Designing a minibinder against a Vibrio DUF985 domain-containing protein

The target is a DUF985 domain-containing protein from Vibrio, with this sequence: MKGAEYWLDHLKLEAIELGGFFGEGEASNEIIPQQALPDRFHSDRRFYSNNYYMLARDLASPTPSSRLALHQLNQDEQWFFLQGSALKLYLFLSNGEFKEITVGDKLELDQVLLCSAPHSTWFGAELQDDSDFALCACSLAPEWDPEDSITPTESDIQQLISDYPEQADIIKRLAFGAKS

The binder starts as: MTEEERRLLPVARLAVRLFRRRREGSGSGSDEDEEDKAAYRAARAQLTPEQKAMLRKMYRRLQAQQ

Computed backbone of the complex, before any changes:
Amino acid sequence: MKGAEYWLDHLKLEAIELGGFFGEGEASNEIIPQQALPDRFHSDRRFYSNNYYMLARDLASPTPSSRLALHQLNQDEQWFFLQGSALKLYLFLSNGEFKEITVGDKLELDQVLLCSAPHSTWFGAELQDDSDFALCACSLAPEWDPEDSITPTESDIQQLISDYPEQADIIKRLAFGAKS
Amino acid sequence: MTEEERRLLPVARLAVRLFRRRREGSGSGSDEDEEDKAAYRAARAQLTPEQKAMLRKMYRRLQAQQ
């Protein structure tokens, strides 16, 4: 019965601007040279980097504690459930489809223990309504660098709402990282 | 602040300026931005895995400071 505060303290998680709580994991010691990577990568990269990520309802935070703001990554991001309850991952796919994935351990409720957020698509997440917290690991290949994260402008948010009108409420809840 | 953190702070601040947010409405993929990106990538290339992890941690902390 370990609560969110236990994981925050023992994994040394820290609040991040995109929301939720983040902790650095391991990274590969081996390097892929830039010329062997897709053009969207602009430097040599190690094979992977991992991190912890937690959403929580009742932890103090300078940013939303139970939501991950919409953003894109240059990498595919693998999500692995570790502890707690469930979070919802929202994917606005490049083919125009919307996909909602519930990450958690109640497989009888169609939750999944692992899934992927594809590169170069807008995505975000939020803690499921009845959940106190959800702790995941994430893996990125190749390793993450700050230049790989893309936050939306207000124009991007407006375009998303126009393209996904049925998900406007979700988009608005996850737009807190955008600026005019 | 440790001496290693002091050495990495300028690189982390540069990363925050360059990558935290896309600038809205700006047509400025300017020469200054590209020079700064090149400097960042050159500095990053010199770092060990441990130094890169520290850089990423410092980057996230600076983002949280407004």

Every structure and binding effect described here is predicted by computation, and none is measured.

Would a candidate with glutamine in place of the binder's Arg22 bind more weakly or more strongly than the starting design? Probably neither; the predictions are roughly equal. Arg22, in the first helix, rests against the target's Ile150, which glutamine only grazes. Neither that contact nor the positive charge seems to matter much here, and the starting design stays the best design so far.

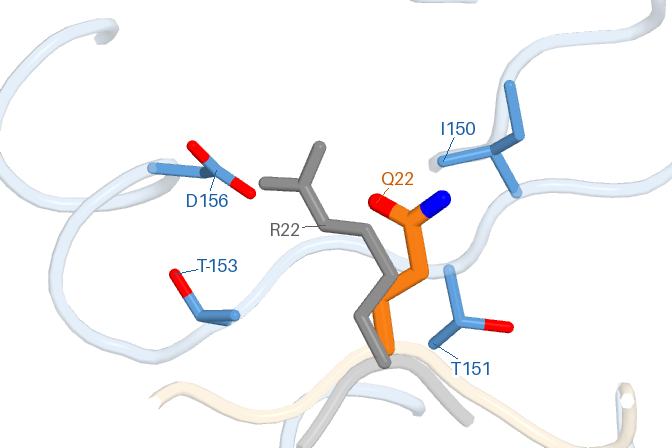
Glutamine in place of Arg22 near the target's Ile150, Thr151 and Thr153, with the old side chain gray, the new one orange and target residues blue. Here and below, any dashes link polar atoms that lie close in one sampled model; some don't hold up in repeat predictions, and the text doesn't count them.

Does valine in place of the binder's Gln63 weaken or strengthen its grip? Neither, the predicted grip is essentially unchanged. Gln63, in the third helix, hydrogen-bonds to the target's Glu17. Valine still touches Glu17 but cannot make that bond, and the binder's Arg21 loses its salt bridge to the same glutamate. These polar links appear dispensable, though the edit gains nothing and is dropped.

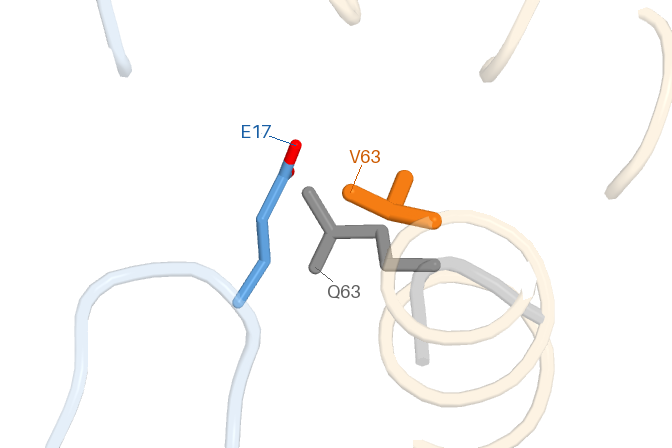
Valine in place of Gln63, beside the target's Glu17.

Should we expect arginine in place of the binder's Lys57 to boost binding? No, expect no change. This third-helix lysine just brushes the target's Glu14, and arginine just brushes the target's Glu24. The charge is preserved and neither side chain takes a firm hold, which may explain the tie. Lysine stays.

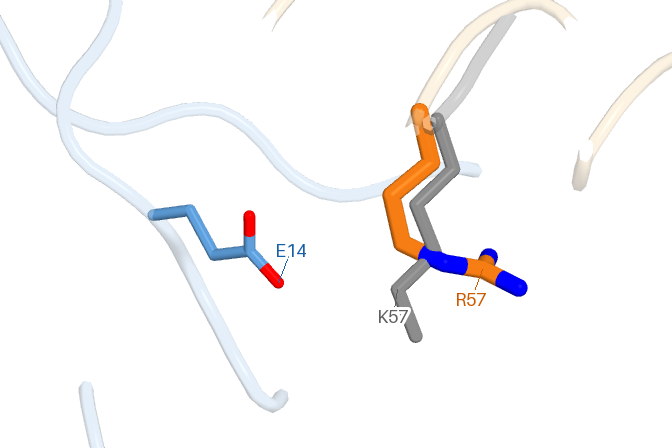
Arginine in place of Lys57, with the target's Glu14.

Does methionine in place of the binder's Arg56, together with glutamine in place of Lys57, impair binding? No, predicted binding is left intact. Arg56 forms salt bridges with the target's Glu24 and Glu143 and lies against Trp144. Methionine gives up the bridges but covers the target's Trp144 and Pro146, while glutamine remains peripheral. The binder's Lys52 also picks up a bridge to the target's Asp145. Gains and losses may cancel, and neither edit is kept.

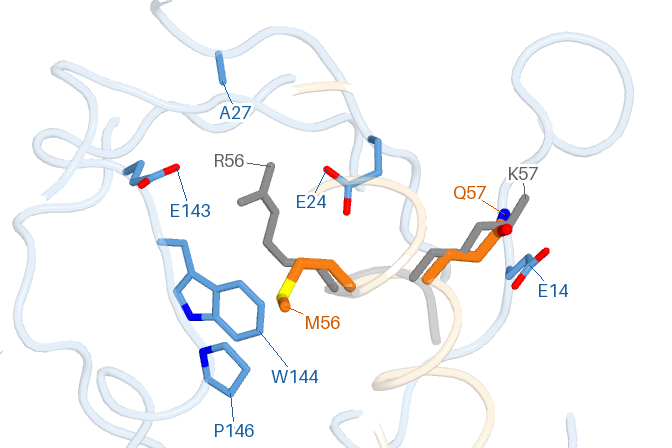
Methionine in place of Arg56 and glutamine in place of Lys57, with target residues including Glu24, Glu143, Trp144 and Pro146.

Would the binder hold more weakly or more strongly with valine in place of Lys52 and lysine in place of Arg56? More strongly, most likely. Lys52, in the third helix, bridges to the target's Glu143 but sits close to its positively charged Arg46; valine removes both the attraction and the repulsion. Lys56 loses arginine's bridge to the target's Glu24, retains the one to Glu143, hydrogen-bonds to the Trp144 backbone and reaches Pro146. Less repulsion or the new backbone bond could account for the gain, but the edits cannot be separated. Both enter the best design so far.

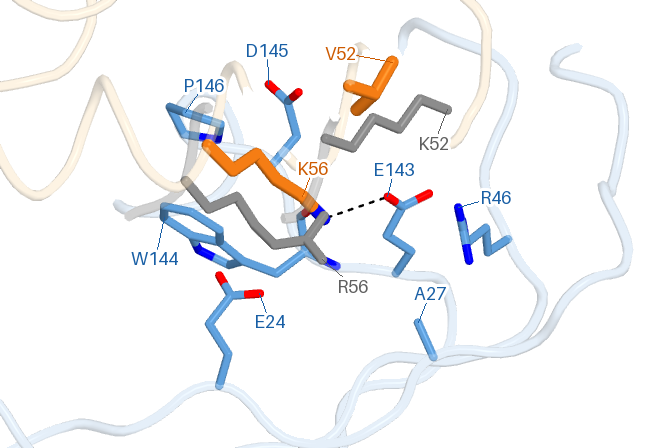
Valine in place of Lys52 and lysine in place of Arg56, with target residues including Arg46, Glu143 and Trp144.

Does valine in place of the binder's Tyr59 loosen or tighten its hold? It loosens the predicted hold drastically. The tyrosine, in the third helix, lies across the target's Trp144 and Pro146, surfaces well suited to an aromatic ring. With valine, the binder has no reliable predicted placement. A short, branched side chain probably cannot cover this patch, so tyrosine stays.

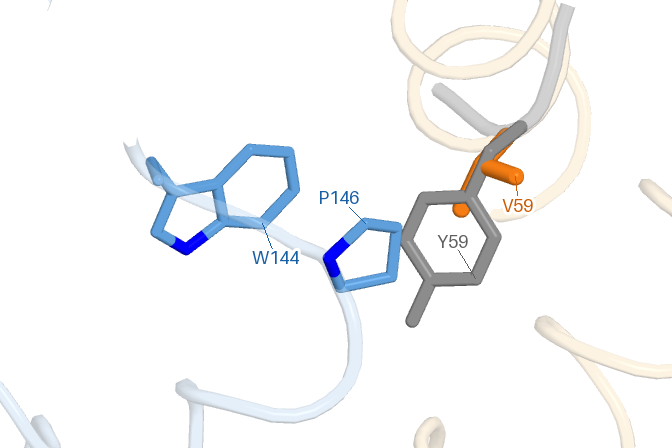
Valine in place of Tyr59, with the target's Trp144 and Pro146.

Is lysine in place of the binder's Gln63 likely to improve binding? No, expect a decline. Lysine trades the hydrogen bond with the target's Glu17 for a salt bridge, while the binder's Arg20 loses its own bridge and contact there. The positive side chains may compete for one glutamate, although the contacts alone do not settle why this costs binding. Glutamine is retained.

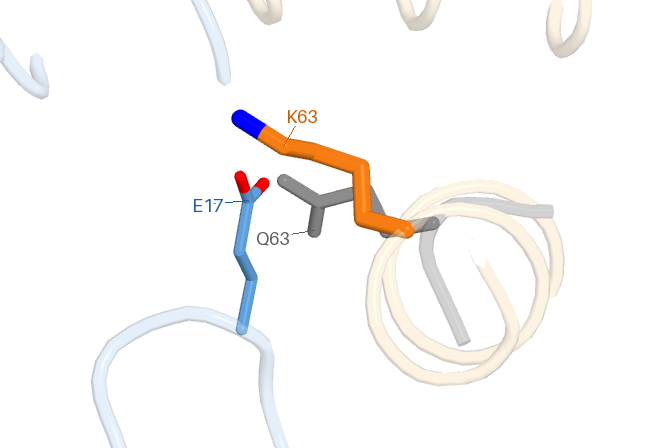
Lysine in place of Gln63, beside the target's Glu17.

Does leucine in place of the binder's Phe19 harm binding? Yes, predicted binding is severely impaired. Phe19, in the first helix, rests on the target's Pro146 and Glu147. Leucine is also hydrophobic, but with it the complex cannot be modelled with confidence, leaving no new contacts to explain the loss. The edit is discarded.

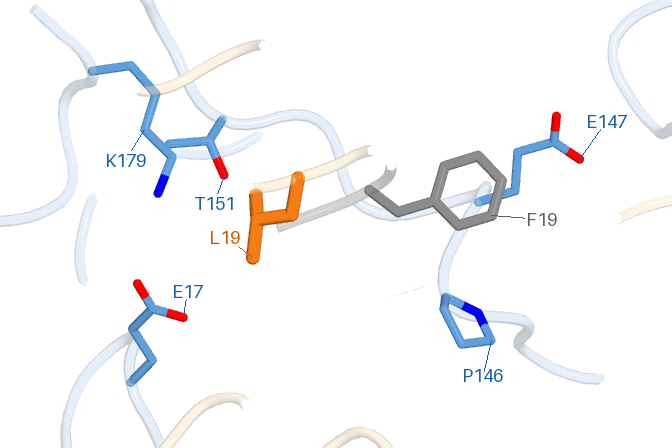
Leucine in place of Phe19, with target residues including Pro146 and Glu147.

Would glutamine in place of the binder's Phe19 make binding weaker or stronger? Probably neither; it comes out about level. Glutamine leaves the target's Pro146 and Glu147 and hydrogen-bonds to the backbone of Ser149. The binder's Tyr40 and Arg41 now lean on Glu147, and its Arg23 replaces Arg20 in bridging to the target's Glu17. These rearrangements may compensate for the ring, so lost bulk alone cannot explain the leucine result. Phe19 remains in the best design so far.

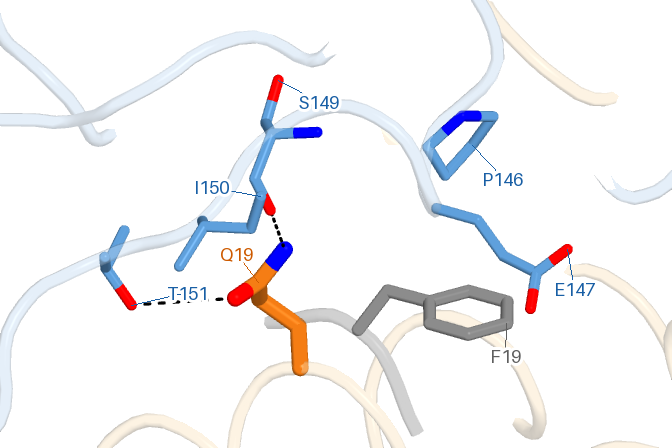
Glutamine in place of Phe19, with target residues including Pro146, Glu147 and Ser149.

Does aspartate in place of the binder's Ala53 weaken or strengthen the grip? It strengthens the predicted grip. Alanine, in the third helix, has no lasting contact with the target, whereas aspartate forms a salt bridge with the target's Arg46. That pairing apparently outweighs the nearby negative charges of the target's Glu24 and Glu143. The edit is carried forward.

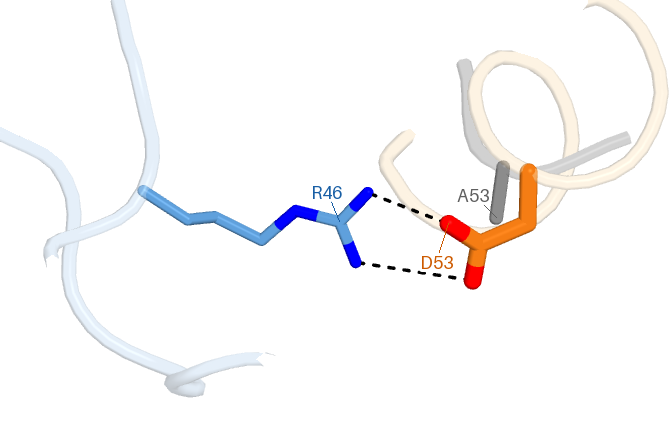
Aspartate in place of Ala53, beside the target's Arg46.

Should we expect a boost from threonine in place of the binder's Val52 and leucine in place of Lys56? No, expect a steep decline. Threonine, like valine, hardly meets the target. Leucine touches the target's Trp144 and Pro146 but forfeits the Glu143 salt bridge and the Trp144 backbone bond, and the binder's Arg44 loses contacts with the target's Ser43 and Asp44. Losing lysine's polar links is a plausible cause, but it is not isolated. Methionine was tolerated here when Lys52 could still supply a positive charge, so the neighbors may matter. Both edits are dropped.

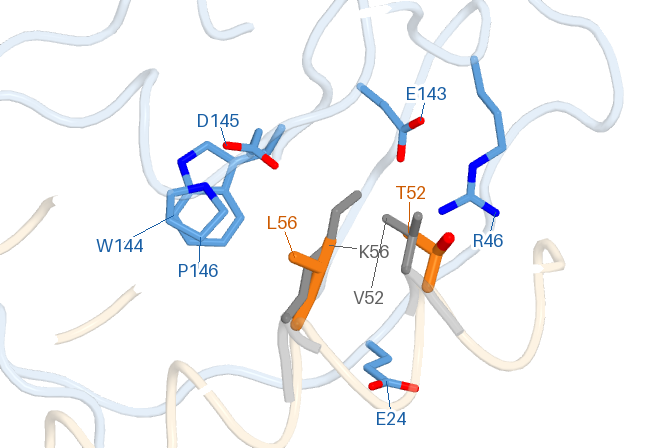
Threonine in place of Val52 and leucine in place of Lys56, with target residues including Arg46, Glu143 and Trp144.

Is binding impaired by methionine in place of the binder's Phe19 and glutamine in place of its Arg44? Yes, severely, according to the prediction. Arg44, in the second helix, bridges to the target's Glu143 and Asp145 and hydrogen-bonds to the Asp44 backbone. Neutral glutamine cannot form salt bridges, and this candidate yields no trustworthy bound structure. Since leucine at position 19 had the same effect alone, either edit could be responsible. Neither is kept.

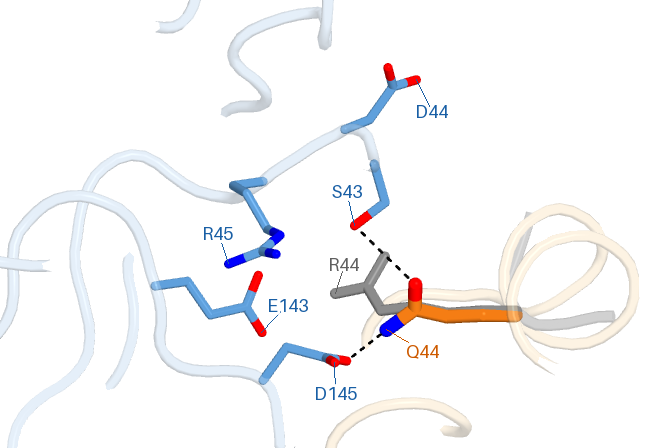
Glutamine in place of Arg44, with the target's Ser43, Asp44, Arg45, Glu143 and Asp145.

Would the binder attach more weakly or more strongly with glutamine in place of Arg41 and methionine in place of Tyr59? More weakly, most likely. Arg41, in the second helix, touches the target's His42 and bridges to Glu147; glutamine hydrogen-bonds to both instead. Methionine still meets the target's Trp144 and Pro146, but the binder shifts, and its Phe19 leaves Pro146 and Glu147. The lost charge, the lost ring or both may unsettle the fit. The best design so far stands.

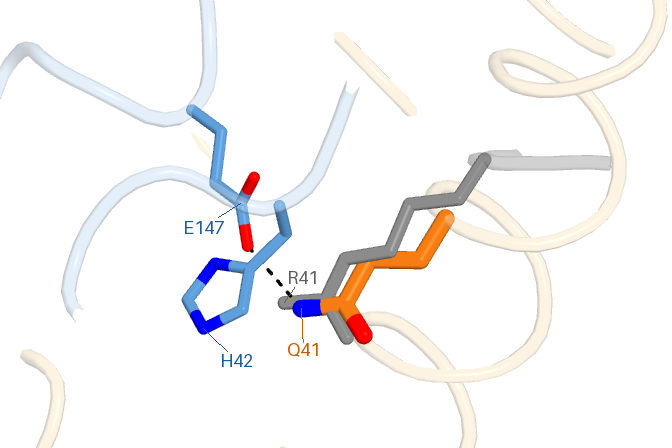
Glutamine in place of Arg41, with the target's His42 and Glu147.

Do tryptophan in place of the binder's Arg20 and glutamate in place of its Gln63 loosen or tighten the hold? Neither, the computed hold is much the same. Arg20, in the first helix, bridges to the target's Glu17 and makes a backbone hydrogen bond with Thr151, but lies near the like-charged Lys179. Tryptophan drops those bonds and rests against that lysine. Glutamate still touches Glu17, without a hydrogen bond. Relief of repulsion may offset the losses, and the pair is set aside.

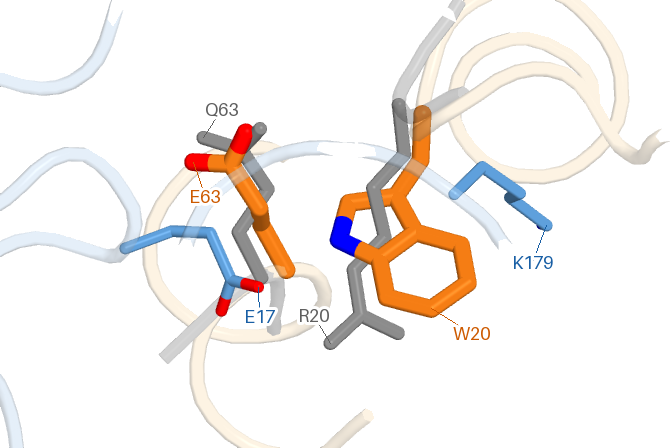
Tryptophan in place of Arg20 and glutamate in place of Gln63, with the target's Glu17 and Lys179.

Should arginine in place of the binder's Lys57, with leucine in place of Ala64, boost binding? Yes, a boost is likely. Lys57 has no stable partner, whereas arginine now forms a salt bridge with the target's Glu24. Near the end of the third helix, alanine only skims the target's Ala15, while the larger leucine settles against Ile16 and Glu17. Arginine alone made no difference in an earlier design, but it made no such bridge there, so either edit may contribute. Both join the best design so far.

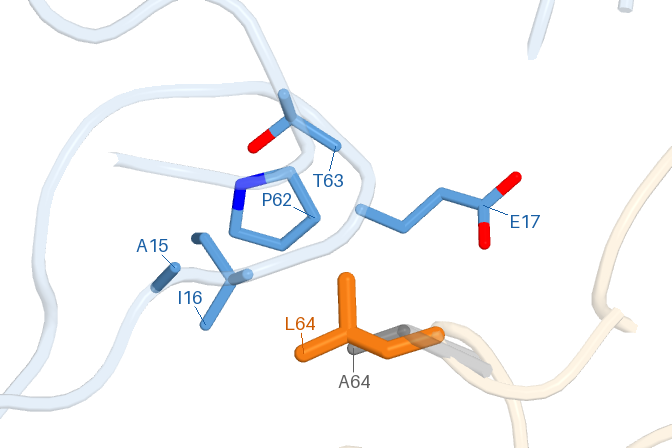
Leucine in place of Ala64, with target residues including Ala15, Ile16 and Glu17.

Does glutamine in place of the binder's Phe19 impair binding in this updated design? No, it improves predicted binding. Glutamine gives up the target's Pro146 and Glu147 and only grazes Glu17 and Thr151. The binder's Arg22, however, gains contact with the target's Ile150 and a hydrogen bond to the Ser149 backbone, and Arg23 takes over the Glu17 bridge from Arg20. The benefit may come from letting the first helix resettle. The same edit was neutral before the binder had Asp53, Arg57 and Leu64, so its value appears to depend on context. This time it is kept.

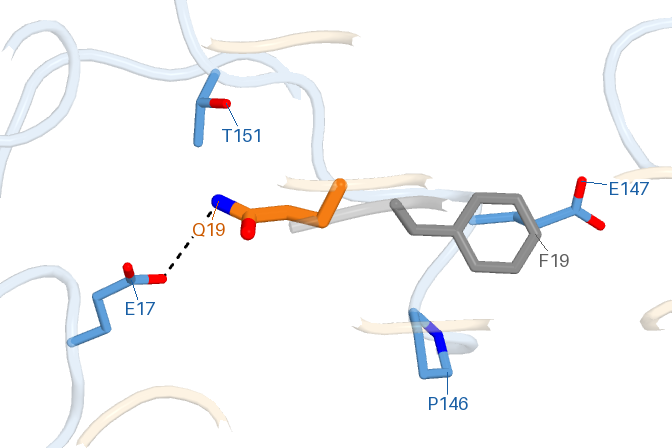
Glutamine in place of Phe19, with the target's Glu17, Pro146, Glu147 and Thr151.

Would alanine in place of the binder's Arg23 give weaker or stronger binding? Probably neither; the predictions are about equal. Arg23 bridges to the target's Glu17 and lies against Thr151, Ala178 and Ser180, while alanine makes only glancing contacts. Even a well-connected side chain can apparently be dispensable, and the contacts do not show why. Arginine stays.

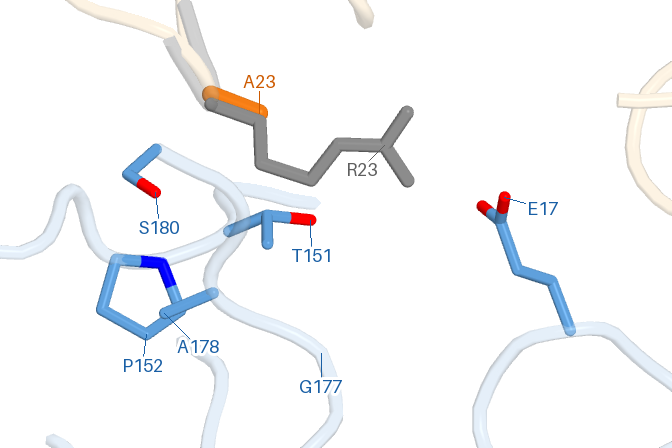
Alanine in place of Arg23, with target residues including Glu17, Thr151, Ala178 and Ser180.

The best design overall carries Gln19, Val52, Asp53, Lys56, Arg57 and Leu64. It has a confidently modelled interface and is predicted to bind far better than the starting design. Its sequence is: MTEEERRLLPVARLAVRLQRRRREGSGSGSDEDEEDKAAYRAARAQLTPEQVDMLKRMYRRLQLQQ

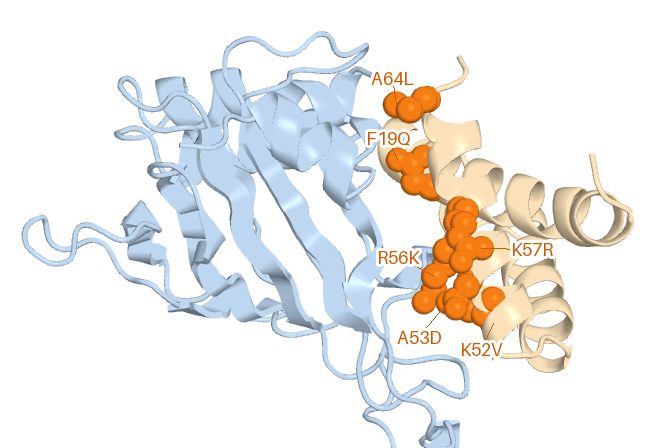
The final complex, with the target pale blue, the binder pale orange and side chains that differ from the start as orange spheres.

The predictions favor a binder that covers the target's Trp144 and Pro146 with a large side chain, best tyrosine among those tried at binder position 59. Around that patch, the favored designs meet the target's acidic Glu143, Asp145 and Glu147 with the binder's Arg41, Arg44 and Lys56, though those positions were changed only in pairs of edits. Near the target's Arg46, they favor aspartate at binder position 53 and, alongside Lys56, valine at 52. Arginine at 57 and leucine at 64 are favored together, reaching the target's Glu24 and Ile16, and with these in place glutamine is preferred at 19.

The predictions disfavor valine at binder position 59, leucine at 19 and lysine at 63, as well as the tested pairs that remove the positive charge at 41, 44 or 56 from the improved designs. Binder positions 20, 22 and 23 appear more forgiving, and a salt bridge to the target's Glu17 is no guarantee of better predicted binding.